# A minibinder for a phage gp6-like head-tail connector protein

The target is a phage gp6-like head-tail connector protein from Clostridium botulinum.

Target sequence: MNTEKLEVLVNNIIENEYYHLKDNSFENIVTEPVDIILKKLIEKLPKHKDILFELDDAIGEVISNLAIFYFKKGVKTGTTNLKFLGDIKTI

Starting binder: DEDIEDIIEDLEELLKIIEAFLKFAEEVDKDDGDDKDDGDDDDEDVKEIIKLFVKVFSLLLKLVKDVIKDSESQLVIAIKDIIDDLRKPRQ

Predicted structure:
Amino acid sequence: MNTEKLEVLVNNIIENEYYHLKDNSFENIVTEPVDIILKKLIEKLPKHKDILFELDDAIGEVISNLAIFYFKKGVKTGTTNLKFLGDIKTI
Amino acid sequence: DEDIEDIIEDLEELLKIIEAFLKFAEEVDKDDGDDKDDGDDDDEDVKEIIKLFVKVFSLLLKLVKDVIKDSESQLVIAIKDIIDDLRKPRQ
């Protein structure tokens, strides 16, 4: 098995672990407070709906990139950082 | 406007959540075990995440300015300070 095939296999394992987390907790915990607040703001500020949709998309990009970055670091170190989840819940 | 206080509270809560994402990203980058990160590919990931945060805070600032219409608002100043800090070059 050459290095490129091994790299693909490792990335598939990382992506599979990421999708497993997405189904059960991580993105739901992180995105739900944002979604609730943005829905409230869209209802209260209908004239600003376009910028609120742009903001939603941009925050989604942050969350997705941060989740992937965090998950890759956690897999490499063998450690999951539960402090991040605790900080989000206290907001 | 009698709803403005509710809107400001929602905007402040959204800001706090985004700040928590930023603090988490900074902590994860530093907790990688060394004062210096010698992985070159990780530098591109960090730069992209910072760029996404600047985009998010800039959209939030534009929204807050349109809603509050007071450039001396504590919320406006706080967001401007965050953007300025994110745009500072680090050597």
């Amino acid at each position: 098995m050459n290095t490129e095939k091994l790299e693909v296999l490792v990335n598939n394992i990382i992506e599979n672990e990421y999708y497993h987390l997405k189904d059960n907790s991580f993105e739901n915990i992180v995105t739900e407070p944002v979604d609730i607040i943005l829905k409230k703001l869209i209802e209260k500020l209908p004239k600003h709906k376009d910028i609120l949709f742009e903001l939603d998309d941009a925050i989604g990009e942050v969350i997705s990139n941060l989740a992937i970055f965090y998950f890759k670091k956690g897999v490499k170190t063998g450690t999951t950082n539960l402090k991040f989840l605790g900080d989000i819940k206290t907001i | 406007d009698e709803d403005i206080e509710d809107i400001i509270e929602d905007l402040e809560e959204l800001l706090k959540i985004i700040e928590a994402f930023l603090k988490f990203a900074e902590e994860v980058d530093k907790d990688d075990g060394d004062d210096k990160d010698d992985g070159d590919d990780d530098d591109e990931d960090v730069k992209e995440i910072i760029k996404l945060f600047v985009k998010v805070f800039s959209l939030l600032l534009k929204l807050v300015k349109d809603v509050i219409k007071d450039s001396e608002s504590q919320l406006v100043i706080a967001i401007k300070d965050i953007i300025d800090d994110l745009r500072k070059p680090r050597q």

All structures and binding outcomes here are computed predictions, not measurements.

## The binder's first helix

The first design swaps I18Y and D32Q; binder I18 touches target I59, and D32 salt-bridges to target K73. It is predicted to bind far more weakly than its parent, the starting binder. Y18 hydrogen-bonds to the target's V30 backbone, Q32 only grazes K73, and the pose shifts, breaking binder D10's salt bridge to K44. Tyrosine's bulk or the missing charge could be responsible.

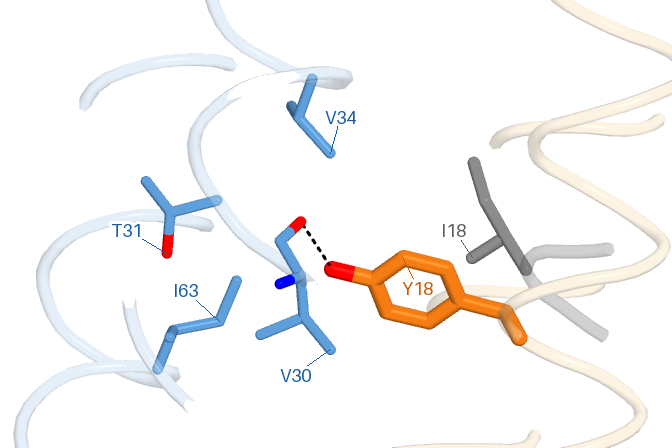
I18Y near target V30, V34 and I63, with the old binder overlaid on the new pose (old side chain gray, new orange, target blue). Dashes in these pictures mark polar contacts in a single prediction; the text follows the consensus of the predictions, so the two can differ.

Next come L14E, F24Y, D45N and I49N. Binder L14 sits on target I37, F24 on L66, and D45 and I49 on F69. With these swaps, the binder is expected to bind much less tightly. No reliable pose emerges, plausibly because polar groups replace hydrophobic packing on both binder helices.

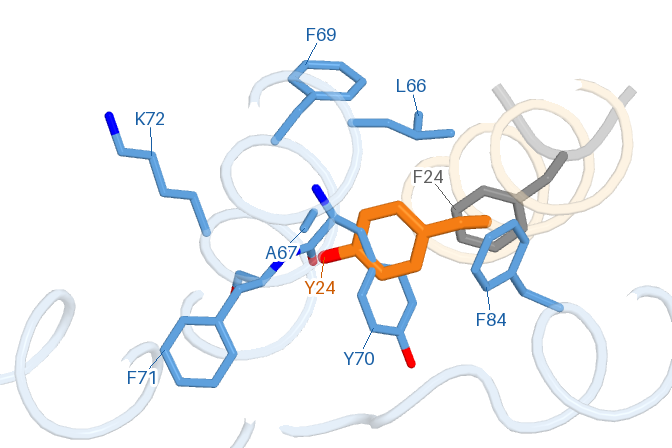
F24Y modelled on the earlier pose, near target L66, F69 and Y70.

E13V, F21M, F24Y and L59K alter binder residues touching, respectively, target I37, the V30/V34/I63 cluster, L66 and E54/L55. Affinity probably sinks far below the parent's. The binder docks differently, with Y24 on target T80 and F84 and its own K59 disengaged, so the original fit appears lost.

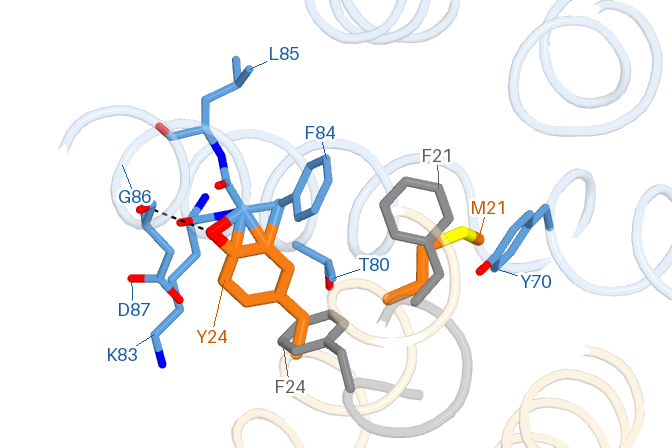
F21M and F24Y near target Y70, T80 and F84, with the old binder overlaid on the new pose.

Now take F21L, D29A, D40R and K62R. Binder F21 lies on that same cluster, D29 brushes target K73, D40 has no lasting partner, and K62 touches target I51. This variant gains predicted affinity and becomes the parent. L21 keeps V30, A29 reaches F69, R40 stays free and R62 keeps I51. A smaller residue at 21 may seat the helix better, but no swap is isolated.

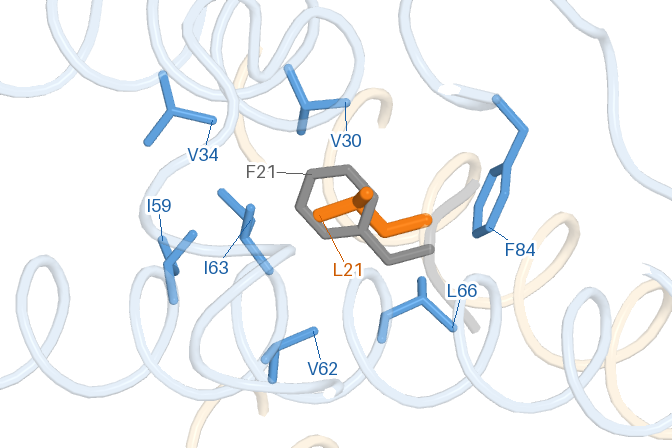
F21L among target V30, V34, I63 and L66.

I7M, E13V, I18Y and V28I run along the first helix, where the old residues meet target K44/L45, I37, I59 and F69/Y70, respectively. Contact with the target should weaken sharply. The model cannot place this binder confidently. I18Y and E13V have each appeared in an earlier setback, though never alone.

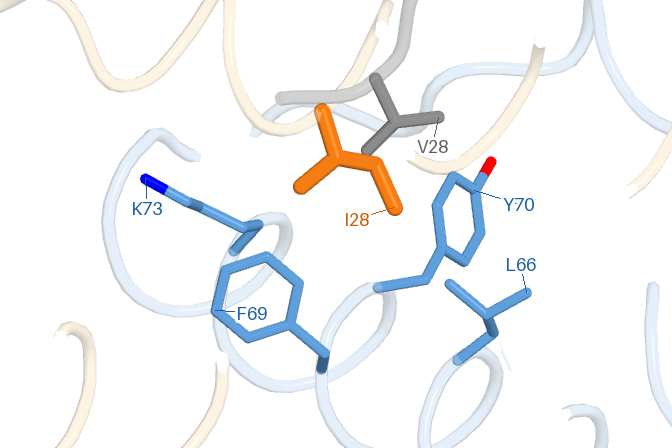
V28I beside target L66, F69, Y70 and K73.

## Around target L66 and F69

F24R and A25F change neighbours: binder F24 rests on target F26, L66 and Y70, and A25 on L66. The prediction classes the pair as affinity-enhancing, and it becomes the parent. R24 merely skims Y70, while F25 covers L66 and F69. Binder V28 and A29 let go of F69, but the second helix adds contacts, including a salt bridge from D45 to target K72. Moving the ring along one position plausibly fills this hydrophobic patch better.

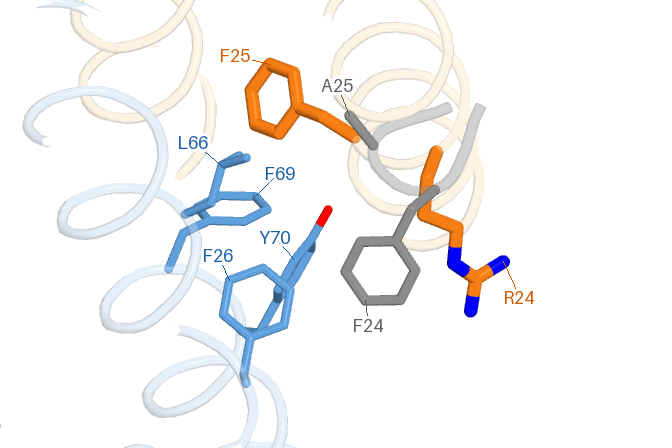
F24R and A25F with target F26, L66, F69 and Y70.

The next design combines D10Q, L21W, A29Q and L63K. Binder D10 pairs with target K44, L21 touches V30 and L66, A29 brushes F69, and L63 nestles against H48, I51 and L52. Binding is expected to be far looser. In a different pose, W21 meets target F26 and L66, while binder Q29 and K63 find no stable partner. Losing a salt bridge and charging a hydrophobic contact are both likely costs.

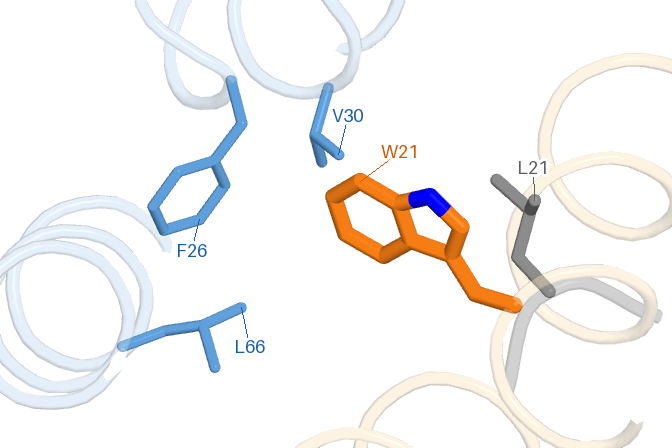
L21W near target F26, V30 and L66, with the old binder overlaid on the new pose.

## The middle of the interface

I18L changes the binder's contact with target I59, while D31E changes a residue with no regular partner. Affinity probably stays level, and the parent stands. L18 still touches I59 and E31 stays free, suggesting that either aliphatic isomer fits at 18.

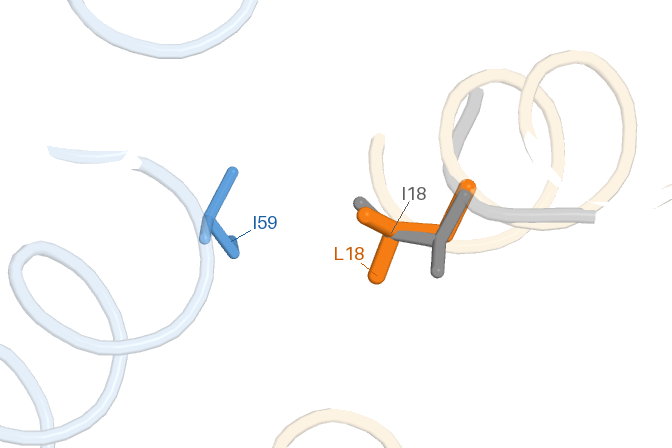
I18L against target I59.

L14K and L52I follow; binder L14 now sits on target V34, and L52 on E61, V62 and N65. The variant suffers a large predicted loss of affinity. It has no dependable pose, and a charge against V34 seems likelier to be the cause than an exchange of isomers.

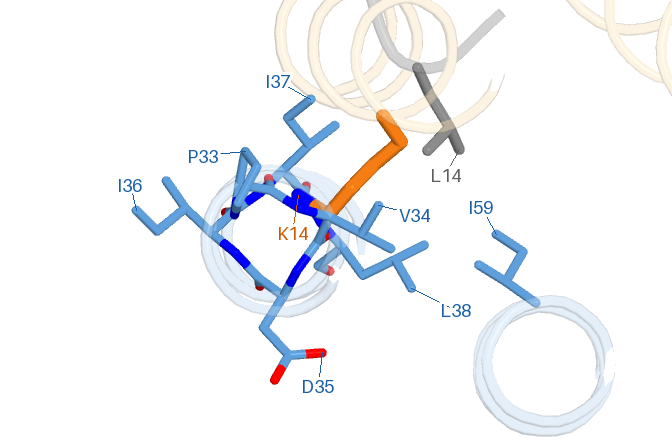
L14K modelled on the earlier pose, near target V34, I37 and L38.

D10E, L21E, F25S and D32E alter the binder's salt bridges to target K44 and K73, and its packing on V30, L66 and F69. The association should weaken greatly. No convincing pose is found. Both acids keep their charge, so I suspect the polar replacements at 21 and 25.

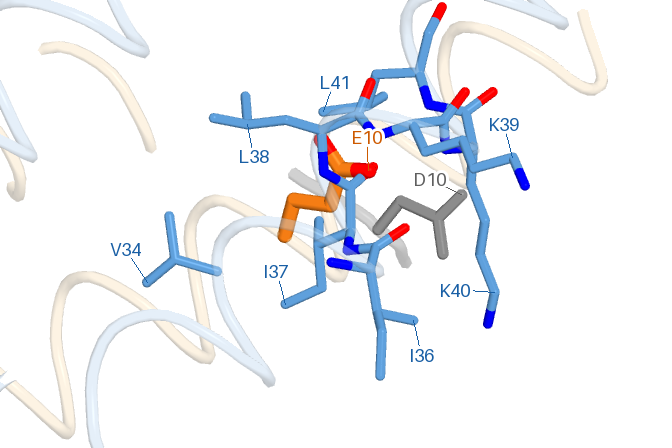
D10E modelled on the earlier pose, near target I37, K40 and L41.

I18L and L52I now appear together, at the binder's contacts with target I59 and E61/V62/N65. The pair is predicted to be affinity-neutral and is not kept. Both residues retain their partners, which points to L14K as the damaging swap in the earlier L52I design.

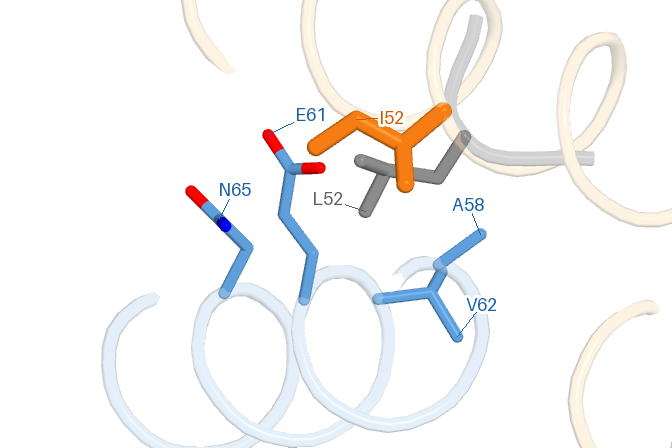
L52I with target A58, E61, V62 and N65.

L52D comes with K55Y, which replaces a binder lysine that lies on target A58 and salt-bridges to E61. The binder is expected to hold much less tightly. The pose shifts, D52 ends up at target I37, Y55 is disengaged, and salt bridges to target K73 and K76 disappear. Adding an acid near E61 while removing its partner is probably unfavorable.

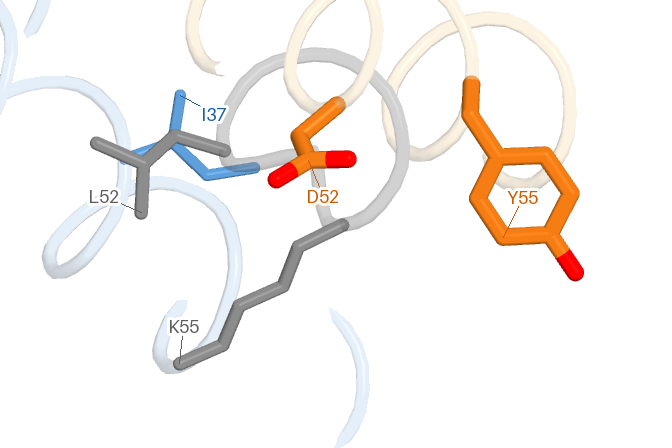
L52D and K55Y with target I37, the old binder overlaid on the new pose.

## Toward the ends of the helices

D10L and L14R replace the binder's contacts with target L41/K44 and V34. Affinity probably falls far below the parent's. No trustworthy pose remains, as with glutamate and lysine at 14. That position seems to reject charge, although the lost D10 acid may contribute.

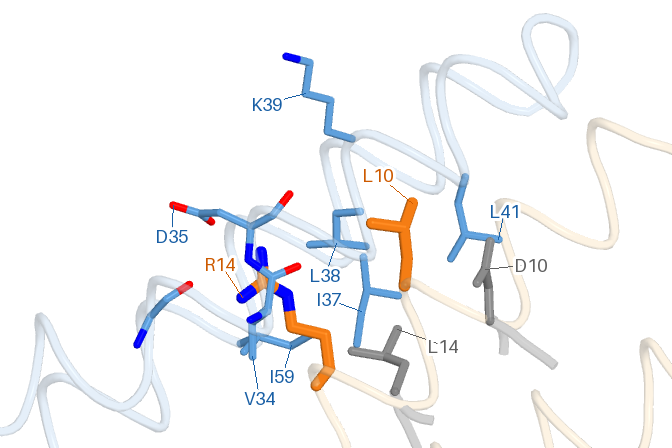
L14R and D10L modelled on the earlier pose, near target V34, I37 and L41.

D32T removes the acid paired with target K73, and D41R changes a binder residue without a steady contact. The variant keeps its predicted affinity, so the parent stays. T32 hydrogen-bonds to K73, perhaps standing in for the salt bridge; R41 remains free, and binder L52 slips off target V62.

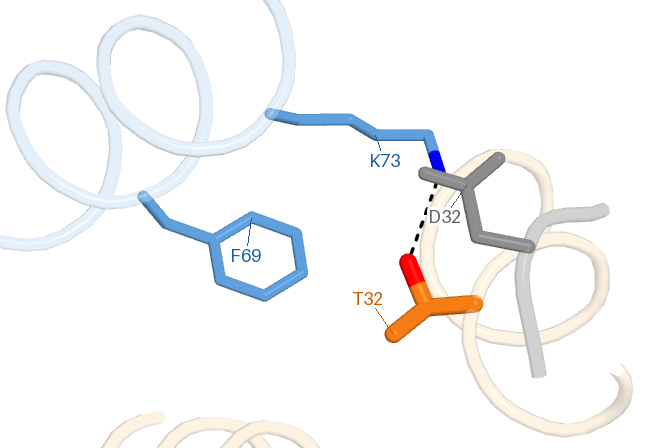
D32T near target F69 and K73, with the old binder overlaid on the new pose.

## The binder's second helix

Consider I17V, D45P, V46L and L52Y. Binder I17 touches target P33, D45 and V46 touch F69, D45 also pairs with K72, and L52 meets E61/V62/N65. Contact should weaken considerably. P45 and L46 stay on F69 without the salt bridge, V17 leaves P33, and Y52 loses N65. Proline may also disturb the helix, since it lacks a backbone amide hydrogen.

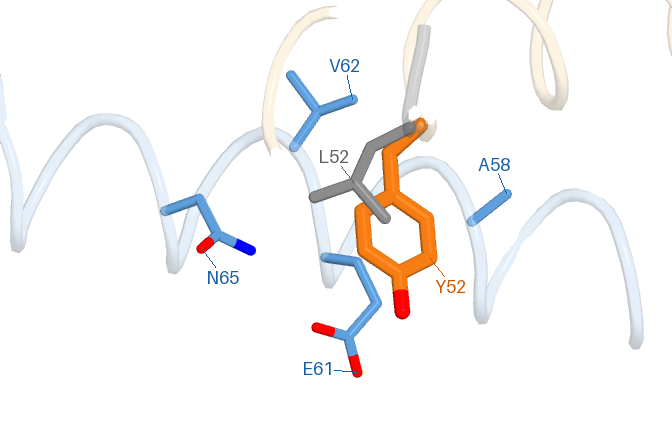
L52Y with target A58, E61, V62 and N65.

F53L and K55P alter binder residues on target V62/L66 and A58/E61, respectively. The predicted effect is strongly affinity-reducing. L53 reaches only V62, P55 makes no lasting contact, and the salt bridge to target K72 goes too. Smaller packing at 53 and a mid-helix proline could both hurt.

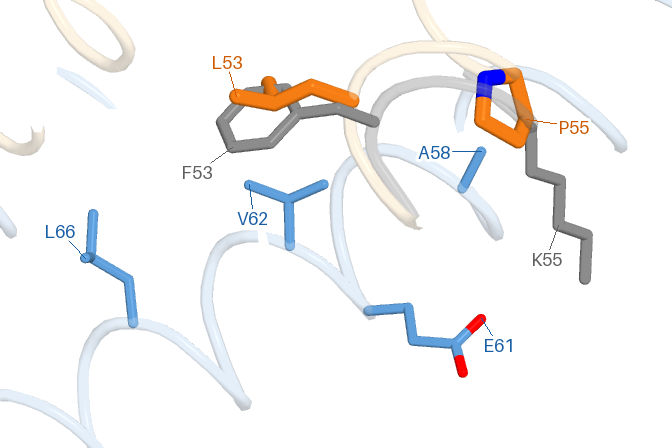
F53L and K55P near target A58, E61, V62 and L66.

I18N and L63P replace the binder's contacts with target I59 and H48/I51/L52. With them, much weaker binding is expected. The pose is unresolved, plausibly because asparagine suits I59 poorly and proline distorts the helix.

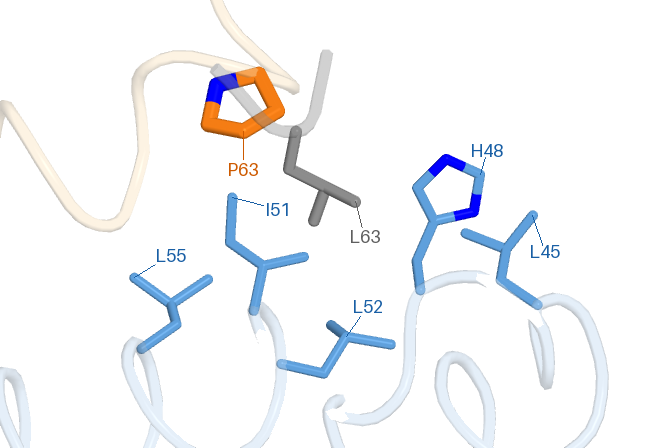
L63P modelled on the earlier pose, near target H48, I51 and L52.

In L11N, R24A, F53A and R62M, the old binder residues touch target L41, Y70 (lightly), V62/L66 and I51, respectively. Affinity probably drops far beneath the parent's. The model settles on no pose; stripping hydrophobic surface from 11 and 53 is the likeliest explanation.

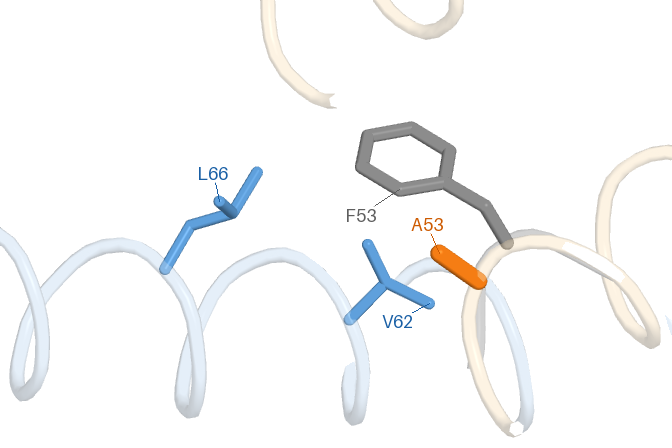
F53A opposite target V62 and L66.

## What the target wants

The best design carries F21L, F24R, A25F, D29A, D40R and K62R. It is predicted to bind better than the start, with a confidently modelled interface.

Final binder: DEDIEDIIEDLEELLKIIEALLKRFEEVAKDDGDDKDDGRDDDEDVKEIIKLFVKVFSLLLRLVKDVIKDSESQLVIAIKDIIDDLRKPRQ

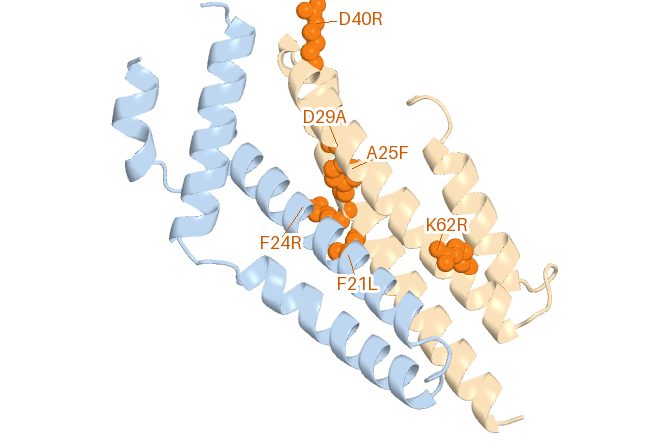
The final complex, target pale blue and binder pale orange, with changed side chains as orange spheres.

The predictions favor two intact helices presenting a continuous hydrophobic face. On the first, binder L11, L14, I18 and L21 cover target L41, V34, I59 and V30. Binder F25, I49 and F53 gather around target L66, with F25 and I49 also on F69. Further along, binder L52 meets target V62, and L63 meets I51 and L52. Leucine or isoleucine serves at binder positions 18 and 52, and the favored design has its ring at 25 instead of 21 and 24.

Around this face, the models favor binder acids at 10, 42 and 45 facing target K44, K73/K76 and K72, and binder K55 facing target E61. Binder position 32 accepts aspartate or a hydrogen-bonding threonine.

They argue against charge at binder position 14, polar residues elsewhere in the hydrophobic face, tyrosine at 18, shrinking F53, and proline in the second helix. Most of those swaps came in combinations, so their individual costs remain inferred.